Mutating a minibinder against a bacterial plasmid stabilization protein

The target was a bacterial plasmid stabilization protein: MHQVIYTEKANEDLRNIDYSVAKRILKKILFFANQKDPLAFAKRLTNTDLGAYRFRIGDYRAIFDTDRQGNIYLLKILRIKHRKDIYNL

The starting minibinder had this sequence: QEEEEEEEEGLSLAERMARIIASFARFREIAMDELREDGNSEDGKQILASIFASLYYLFSRLIAEHQ

Structure prediction before any mutation:
Amino acid sequence: MHQVIYTEKANEDLRNIDYSVAKRILKKILFFANQKDPLAFAKRLTNTDLGAYRFRIGDYRAIFDTDRQGNIYLLKILRIKHRKDIYNL
Amino acid sequence: QEEEEEEEEGLSLAERMARIIASFARFREIAMDELREDGNSEDGKQILASIFASLYYLFSRLIAEHQ
């Protein structure tokens, strides 16, 4: 089971997104996190220091790393960016 | 050794924690709207859970570096 956490930078990104879009993004991230294998819905990122993986949510990308804290796997959301602000991700 | 360098503004631990809590204002708005519409909203509950998990993670790191 994966727990979703958000960094301060991801929170800031989300605050700059329209409310209705932000709500849909949060719900979609939860949908992915609730799957048996969330990474099956992710793309592994290379040639970038933004993060290790990304989810695609409409025109947005949620960039995340995985981490482990005790017996819980974490999906740590690092950034939430519009595809126009990042290429090939 | 420098990864946890918080750019200090002269803030106390409590003030830094308060700023982290404030950063989740958008999440609180969304969660409360979900729960206001449906008190048993699964999405609302899970958004709240993400807030608490995030706070635990961020506070744990903040406390560890504030020795």

All structures and binding effects described here came from computation, not from measurement.

The first step, Tyr56Gln in the binder's second helix, was predicted to be neutral. The tyrosine only grazed target Gln69 and the glutamine made no lasting contact, so there was probably little to lose. The starting design remained the incumbent, the best design so far, on which each new mutation was made.

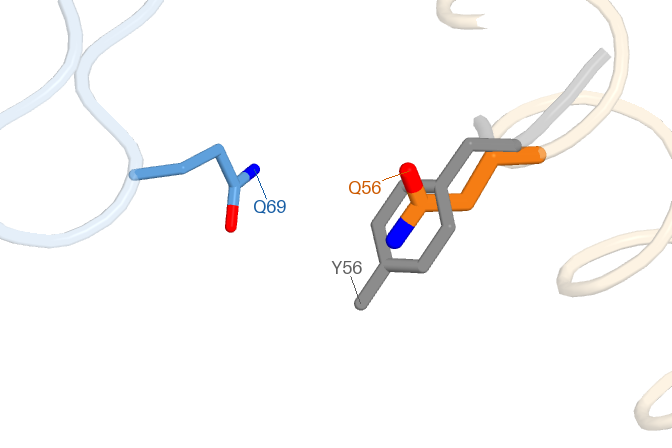
Tyr56Gln near target Gln69, with the old side chain in gray, the new one in orange and the target in blue. Here and below, any dashes link polar atoms that lie close in one sampled model; the text goes by what most predictions agree on, which may be fewer bonds.

Ile30Val, in the first helix, increased predicted affinity and became part of the incumbent. Isoleucine had rested against target Tyr19, Ala22, Lys23 and Leu26, and valine kept all but Ala22. A branched side chain one carbon smaller may have fitted this largely nonpolar patch more comfortably.

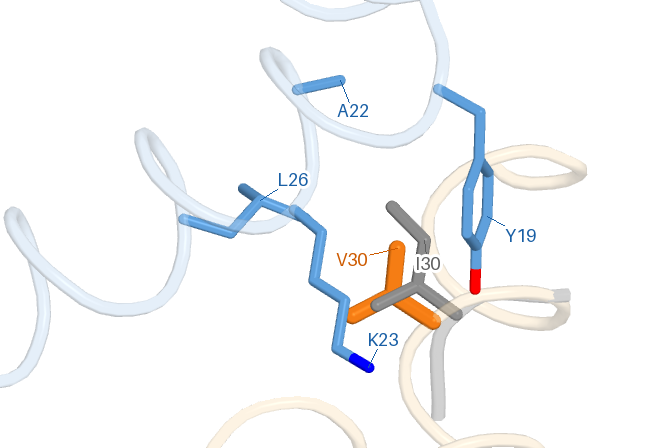
Ile30Val among target Tyr19, Ala22, Lys23 and Leu26.

Tyr57Gln, in the second helix, ranked about level with the incumbent and was not kept. Glutamine still touched target Ile5 but lost the tyrosine's packing and hydrogen bond with target Lys76, while binder Gln46 gained contact with target Met1. Either the Lys76 contacts mattered little or their loss was offset.

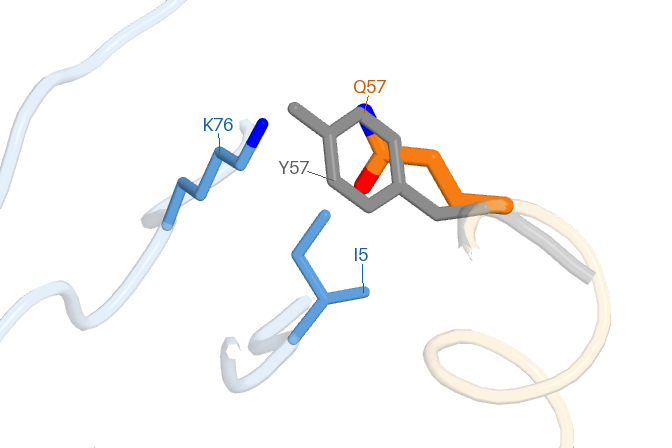
Tyr57Gln beside target Ile5 and Lys76.

Val30Glu made the design far less likely to bind, by the model, and was discarded. The variant could not be placed reliably on the target, so its contacts were unknown. Valine had nestled against target Tyr19, Lys23 and Leu26, and burying a carboxylate there was presumably costly, even with a lysine nearby.

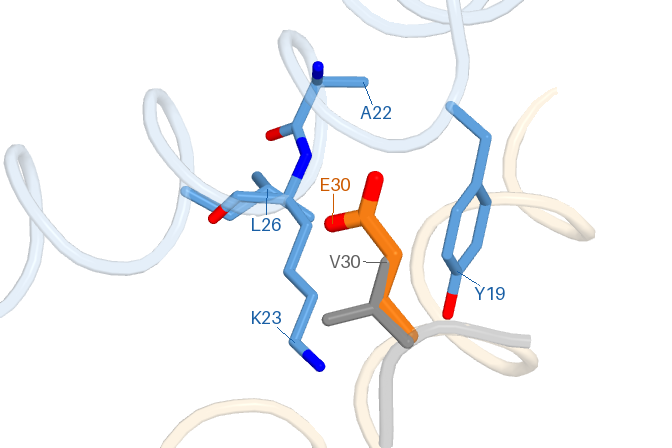
Val30Glu laid onto the earlier design's pose, with target Tyr19, Ala22, Lys23 and Leu26.

Phe24Gln, in the first helix, left predicted affinity about where it was, and the incumbent stood. The ring had leaned on target Asn11, which the glutamine hardly reached. That contact appeared dispensable in this design.

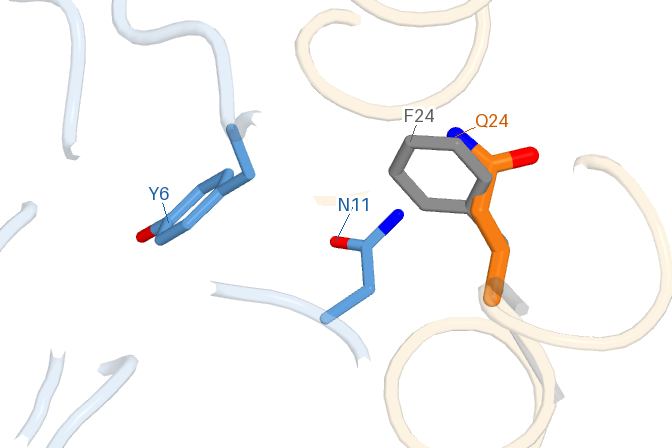
Phe24Gln near target Tyr6 and Asn11.

Arg26Ile, also in the first helix, was predicted to be beneficial and was carried forward alongside Val30. Arginine had hydrogen-bonded to the backbone of target Leu14 and Ile17 and lain against Tyr19 and Ala22. Isoleucine kept only Tyr19. Binder Glu29 gained packing on that same tyrosine, while binder Phe27 lost touch with target Asn11. Perhaps the hydrogen bonds had not repaid the cost of immobilizing a long, charged side chain and stripping away its water.

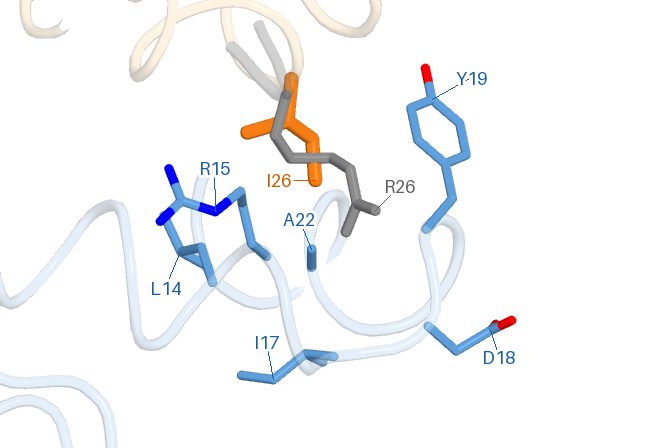
Arg26Ile with target Leu14, Arg15, Ile17, Asp18, Tyr19 and Ala22.

With Phe24Tyr, predicted affinity decreased sharply, so phenylalanine stayed. In the incumbent its ring sat against target Tyr6 and Asn11. Tyrosine kept Asn11 but traded the Tyr6 packing for hydrogen bonds to the backbone of target Tyr6 and Glu8. Binder Phe27 also replaced binder Ser23 in packing against Asn11. Accommodating the hydroxyl may have shifted the helix unfavorably.

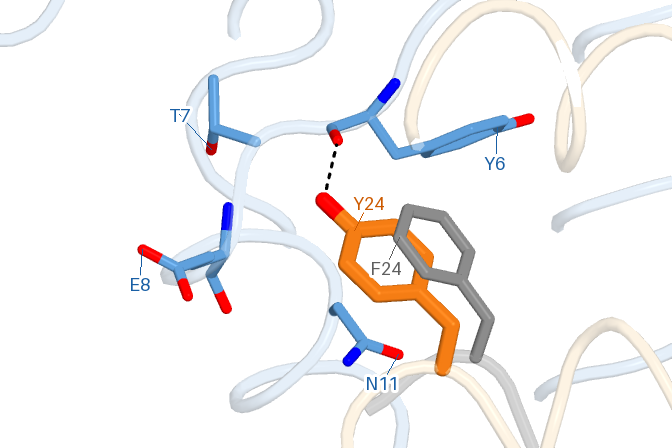
Phe24Tyr with target Tyr6, Thr7, Glu8 and Asn11.

Phe24His ranked far worse as well and was dropped. Histidine formed a hydrogen bond to target Asn11 in place of the packing on Tyr6 and Asn11, and binder Phe27 again met Asn11. Polarity alone could not explain these losses, since glutamine had been tolerated. That step preceded Arg26Ile, however, so the phenyl ring may have grown more important since.

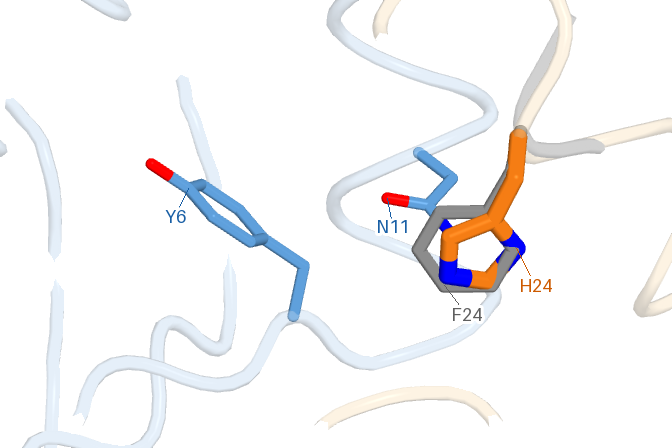
Phe24His beside target Tyr6 and Asn11.

Glu37Gln was neutral in the prediction and was not adopted. Both side chains, late in the first helix, merely brushed target Lys23, so the negative charge probably contributed little.

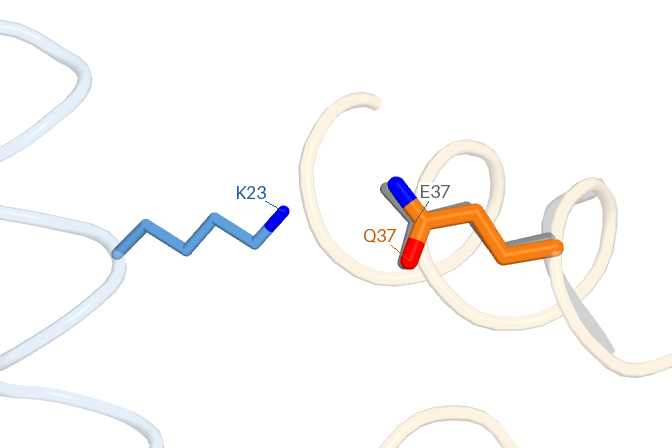
Glu37Gln near target Lys23.

Ile26Val was expected to bind about as well as the incumbent, which kept its place. Valine touched target Arg15 instead of Tyr19, and binder Phe24 lost its contact with target Tyr6. Position 26 seemed able to change partners, and losing that Tyr6 contact was evidently not harmful in every setting.

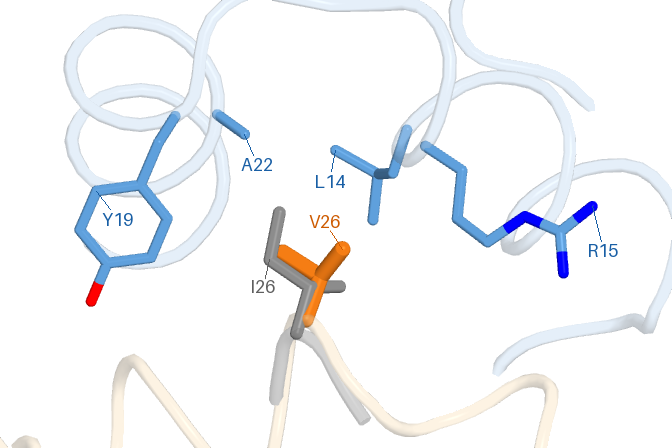
Ile26Val with target Leu14, Arg15, Tyr19 and Ala22.

Ile26Trp was predicted to be strongly deleterious and was rejected. Where isoleucine had touched only target Tyr19, the indole spread over Leu14, Arg15, Tyr19, Ala22 and Leu26. Binder Glu29, however, lost its packing and backbone hydrogen bond with Tyr19. At target Asn11, binder Ser23 exchanged packing for a backbone hydrogen bond, and binder Phe27 gained contact. The bulky ring probably made its many contacts at the expense of its neighbors' fit.

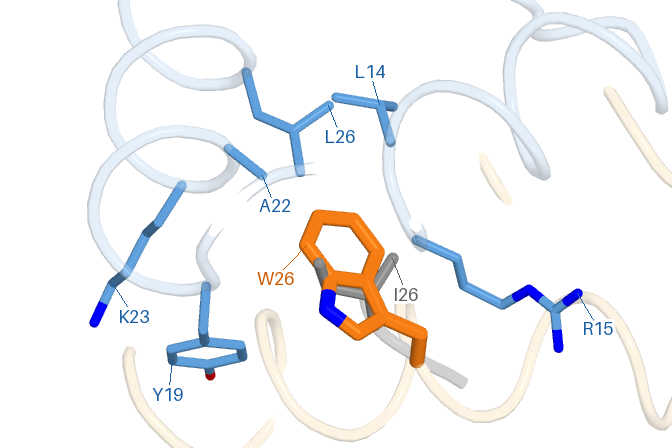
Ile26Trp with target Leu14, Arg15, Tyr19, Ala22, Lys23 and Leu26.

Ser54Asn, in the second helix, ranked about the same and was set aside. Serine lay against target Ile5 and hydrogen-bonded to the backbone of Tyr6, both in a strand. Asparagine did the same and also bonded to the backbone of Val4. That gain may have been cancelled nearby, as binder Ser50 lost its own bond to Val4, and binder Ala53 and Tyr57 lost packing on target Gln3 and Lys76, respectively.

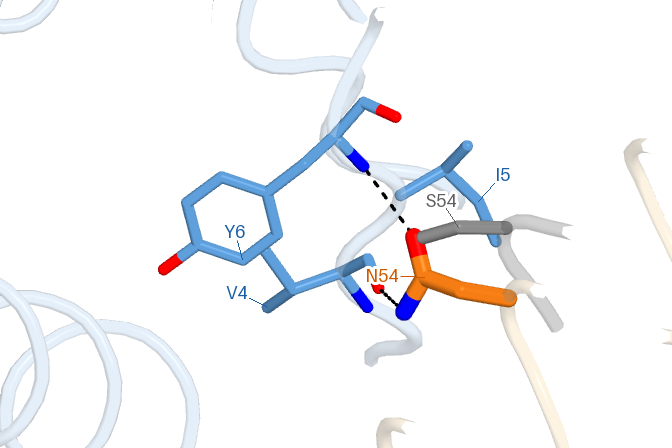
Ser54Asn alongside target Val4, Ile5 and Tyr6.

Arg36Lys, in the first helix, made no real difference to predicted affinity, leaving the incumbent unchanged. Neither side chain held a stable contact with the target and the charge was preserved, although binder Asp43 lost touch with target Leu30.

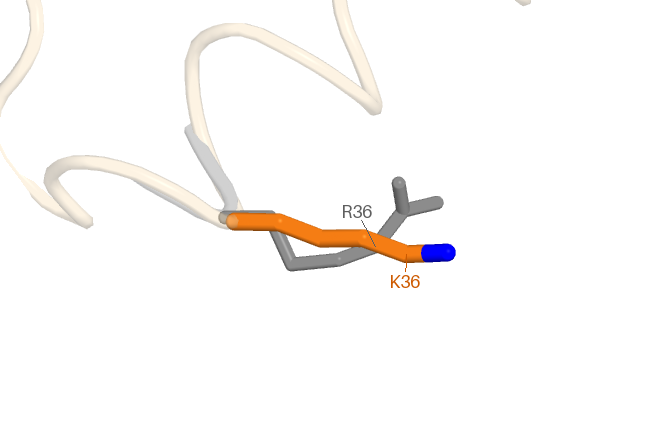
Arg36Lys, with no target residue close enough to be drawn.

Ile26Leu was about as likely to bind as the incumbent, by the model, and was not retained. Leucine kept the contact with target Tyr19 and added Leu14. Isoleucine, valine and leucine thus performed alike, suggesting that modest size and nonpolar character counted for more than exact shape.

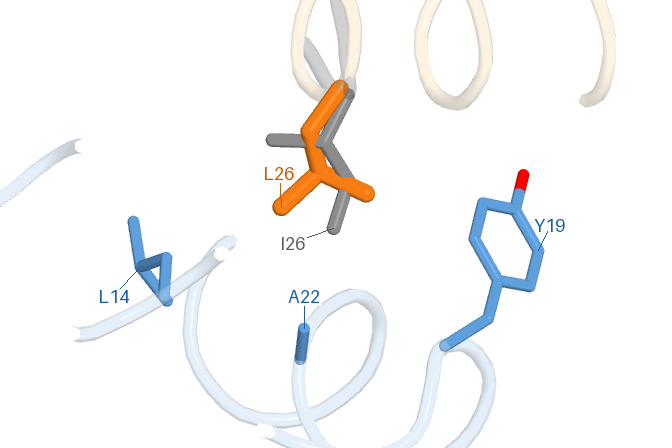
Ile26Leu with target Leu14, Tyr19 and Ala22.

Glu34Pro was expected to be a much weaker binder and went no further. From the first helix, glutamate had formed salt bridges with target Lys23 and Lys27, whereas proline made no lasting contact. Binder Asp43 also lost target Leu30, and binder Ser50 lost its bond to the target's Val4 backbone. Proline both removes the charge and tends to disrupt helices, and this step could not separate those effects.

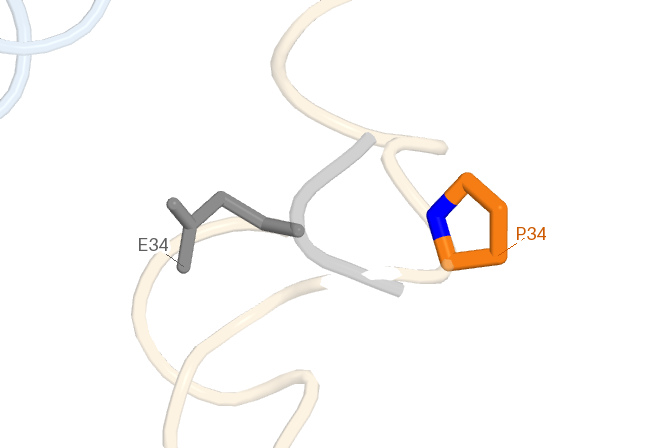
Glu34Pro, with the old binder laid onto the new pose and no target residue close enough to be drawn.

Ser54Ile brought a large decrease in predicted affinity, and serine was kept. Isoleucine pressed against target Ile5 and Tyr6 but could not replace the hydrogen bond to the Tyr6 backbone. The bonds from binder Ser50 to target Val4 and binder Tyr57 to target Lys76 disappeared too, as did binder Ser23's packing on target Asn11. Since asparagine had been tolerated, the strand's backbone seemed to need a polar partner here.

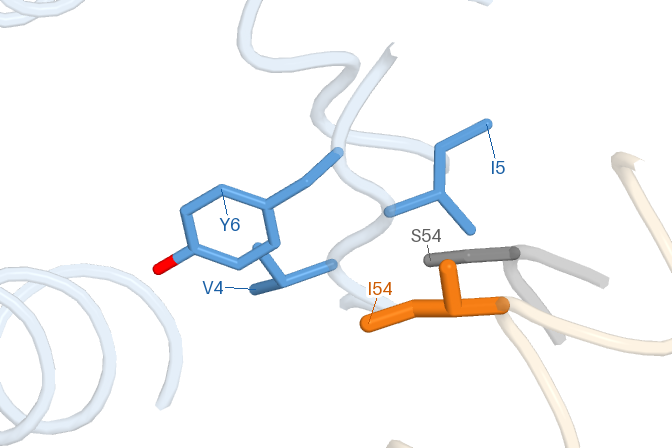
Ser54Ile alongside target Val4, Ile5 and Tyr6.

Ala53His, in the second helix, was predicted to be neutral, so the incumbent held. Both residues touched target Gln3, suggesting that there was room for a ring but little to gain from it.

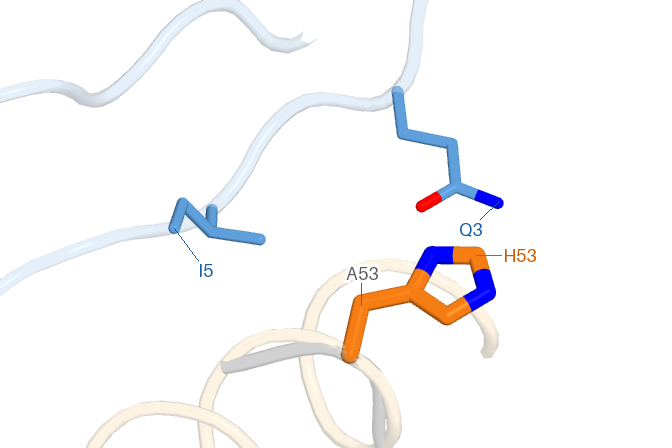
Ala53His near target Gln3 and Ile5.

Phe27Leu, in the first helix, ranked better and produced a new incumbent. Phenylalanine had contacted target Tyr6, Leu14 and Leu26, and leucine kept Tyr6 and Leu26. Binder Ile26 moved from target Tyr19 to Leu14 and Arg15, and binder Ser50 gained a hydrogen bond to target Gln3. The smaller hydrophobic side chain may have let both helices settle more favorably.

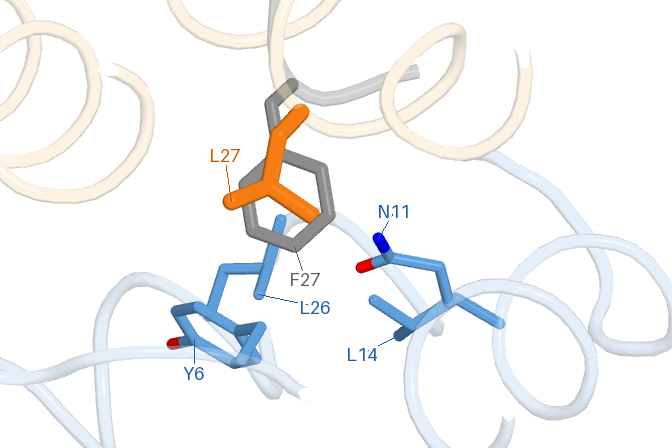
Phe27Leu with target Tyr6, Asn11, Leu14 and Leu26.

The best design overall combined Ile30Val, Arg26Ile and Phe27Leu. It ranked far better than the start, and its interface was predicted with confidence. Its sequence was: QEEEEEEEEGLSLAERMARIIASFAILREVAMDELREDGNSEDGKQILASIFASLYYLFSRLIAEHQ

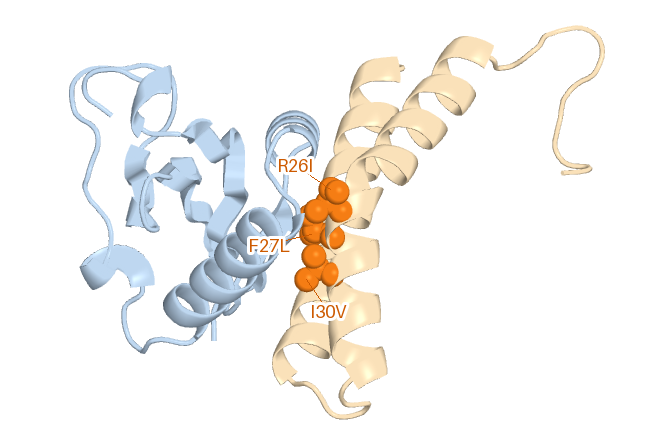
The final complex, with the target in pale blue, the binder in pale orange and side chains that differ from the start as orange spheres.

Against this target, the predictions favored compact aliphatic side chains at binder positions 26, 27 and 30, covering the patch around target Tyr6, Leu14, Tyr19 and Leu26. Isoleucine, valine or leucine served at 26, leucine was preferred to phenylalanine at 27, and valine to isoleucine at 30. Phenylalanine was the safest of the rings tried at 24.

Around that core, the predictions favored glutamate at binder position 34, facing target Lys23 and Lys27, and serine or asparagine at 54, hydrogen-bonding to the target strand's backbone. Binder Ser23, Asp33, Asp43, Gln46 and Ser50 supplied further polar contacts but were never mutated, while positions 36, 37, 53, 56 and 57 each tolerated the substitution tried. The changes to avoid, by the model, were a negative charge at 30, tryptophan at 26, tyrosine or histidine at 24, proline at 34 and a hydrophobic side chain like isoleucine at 54.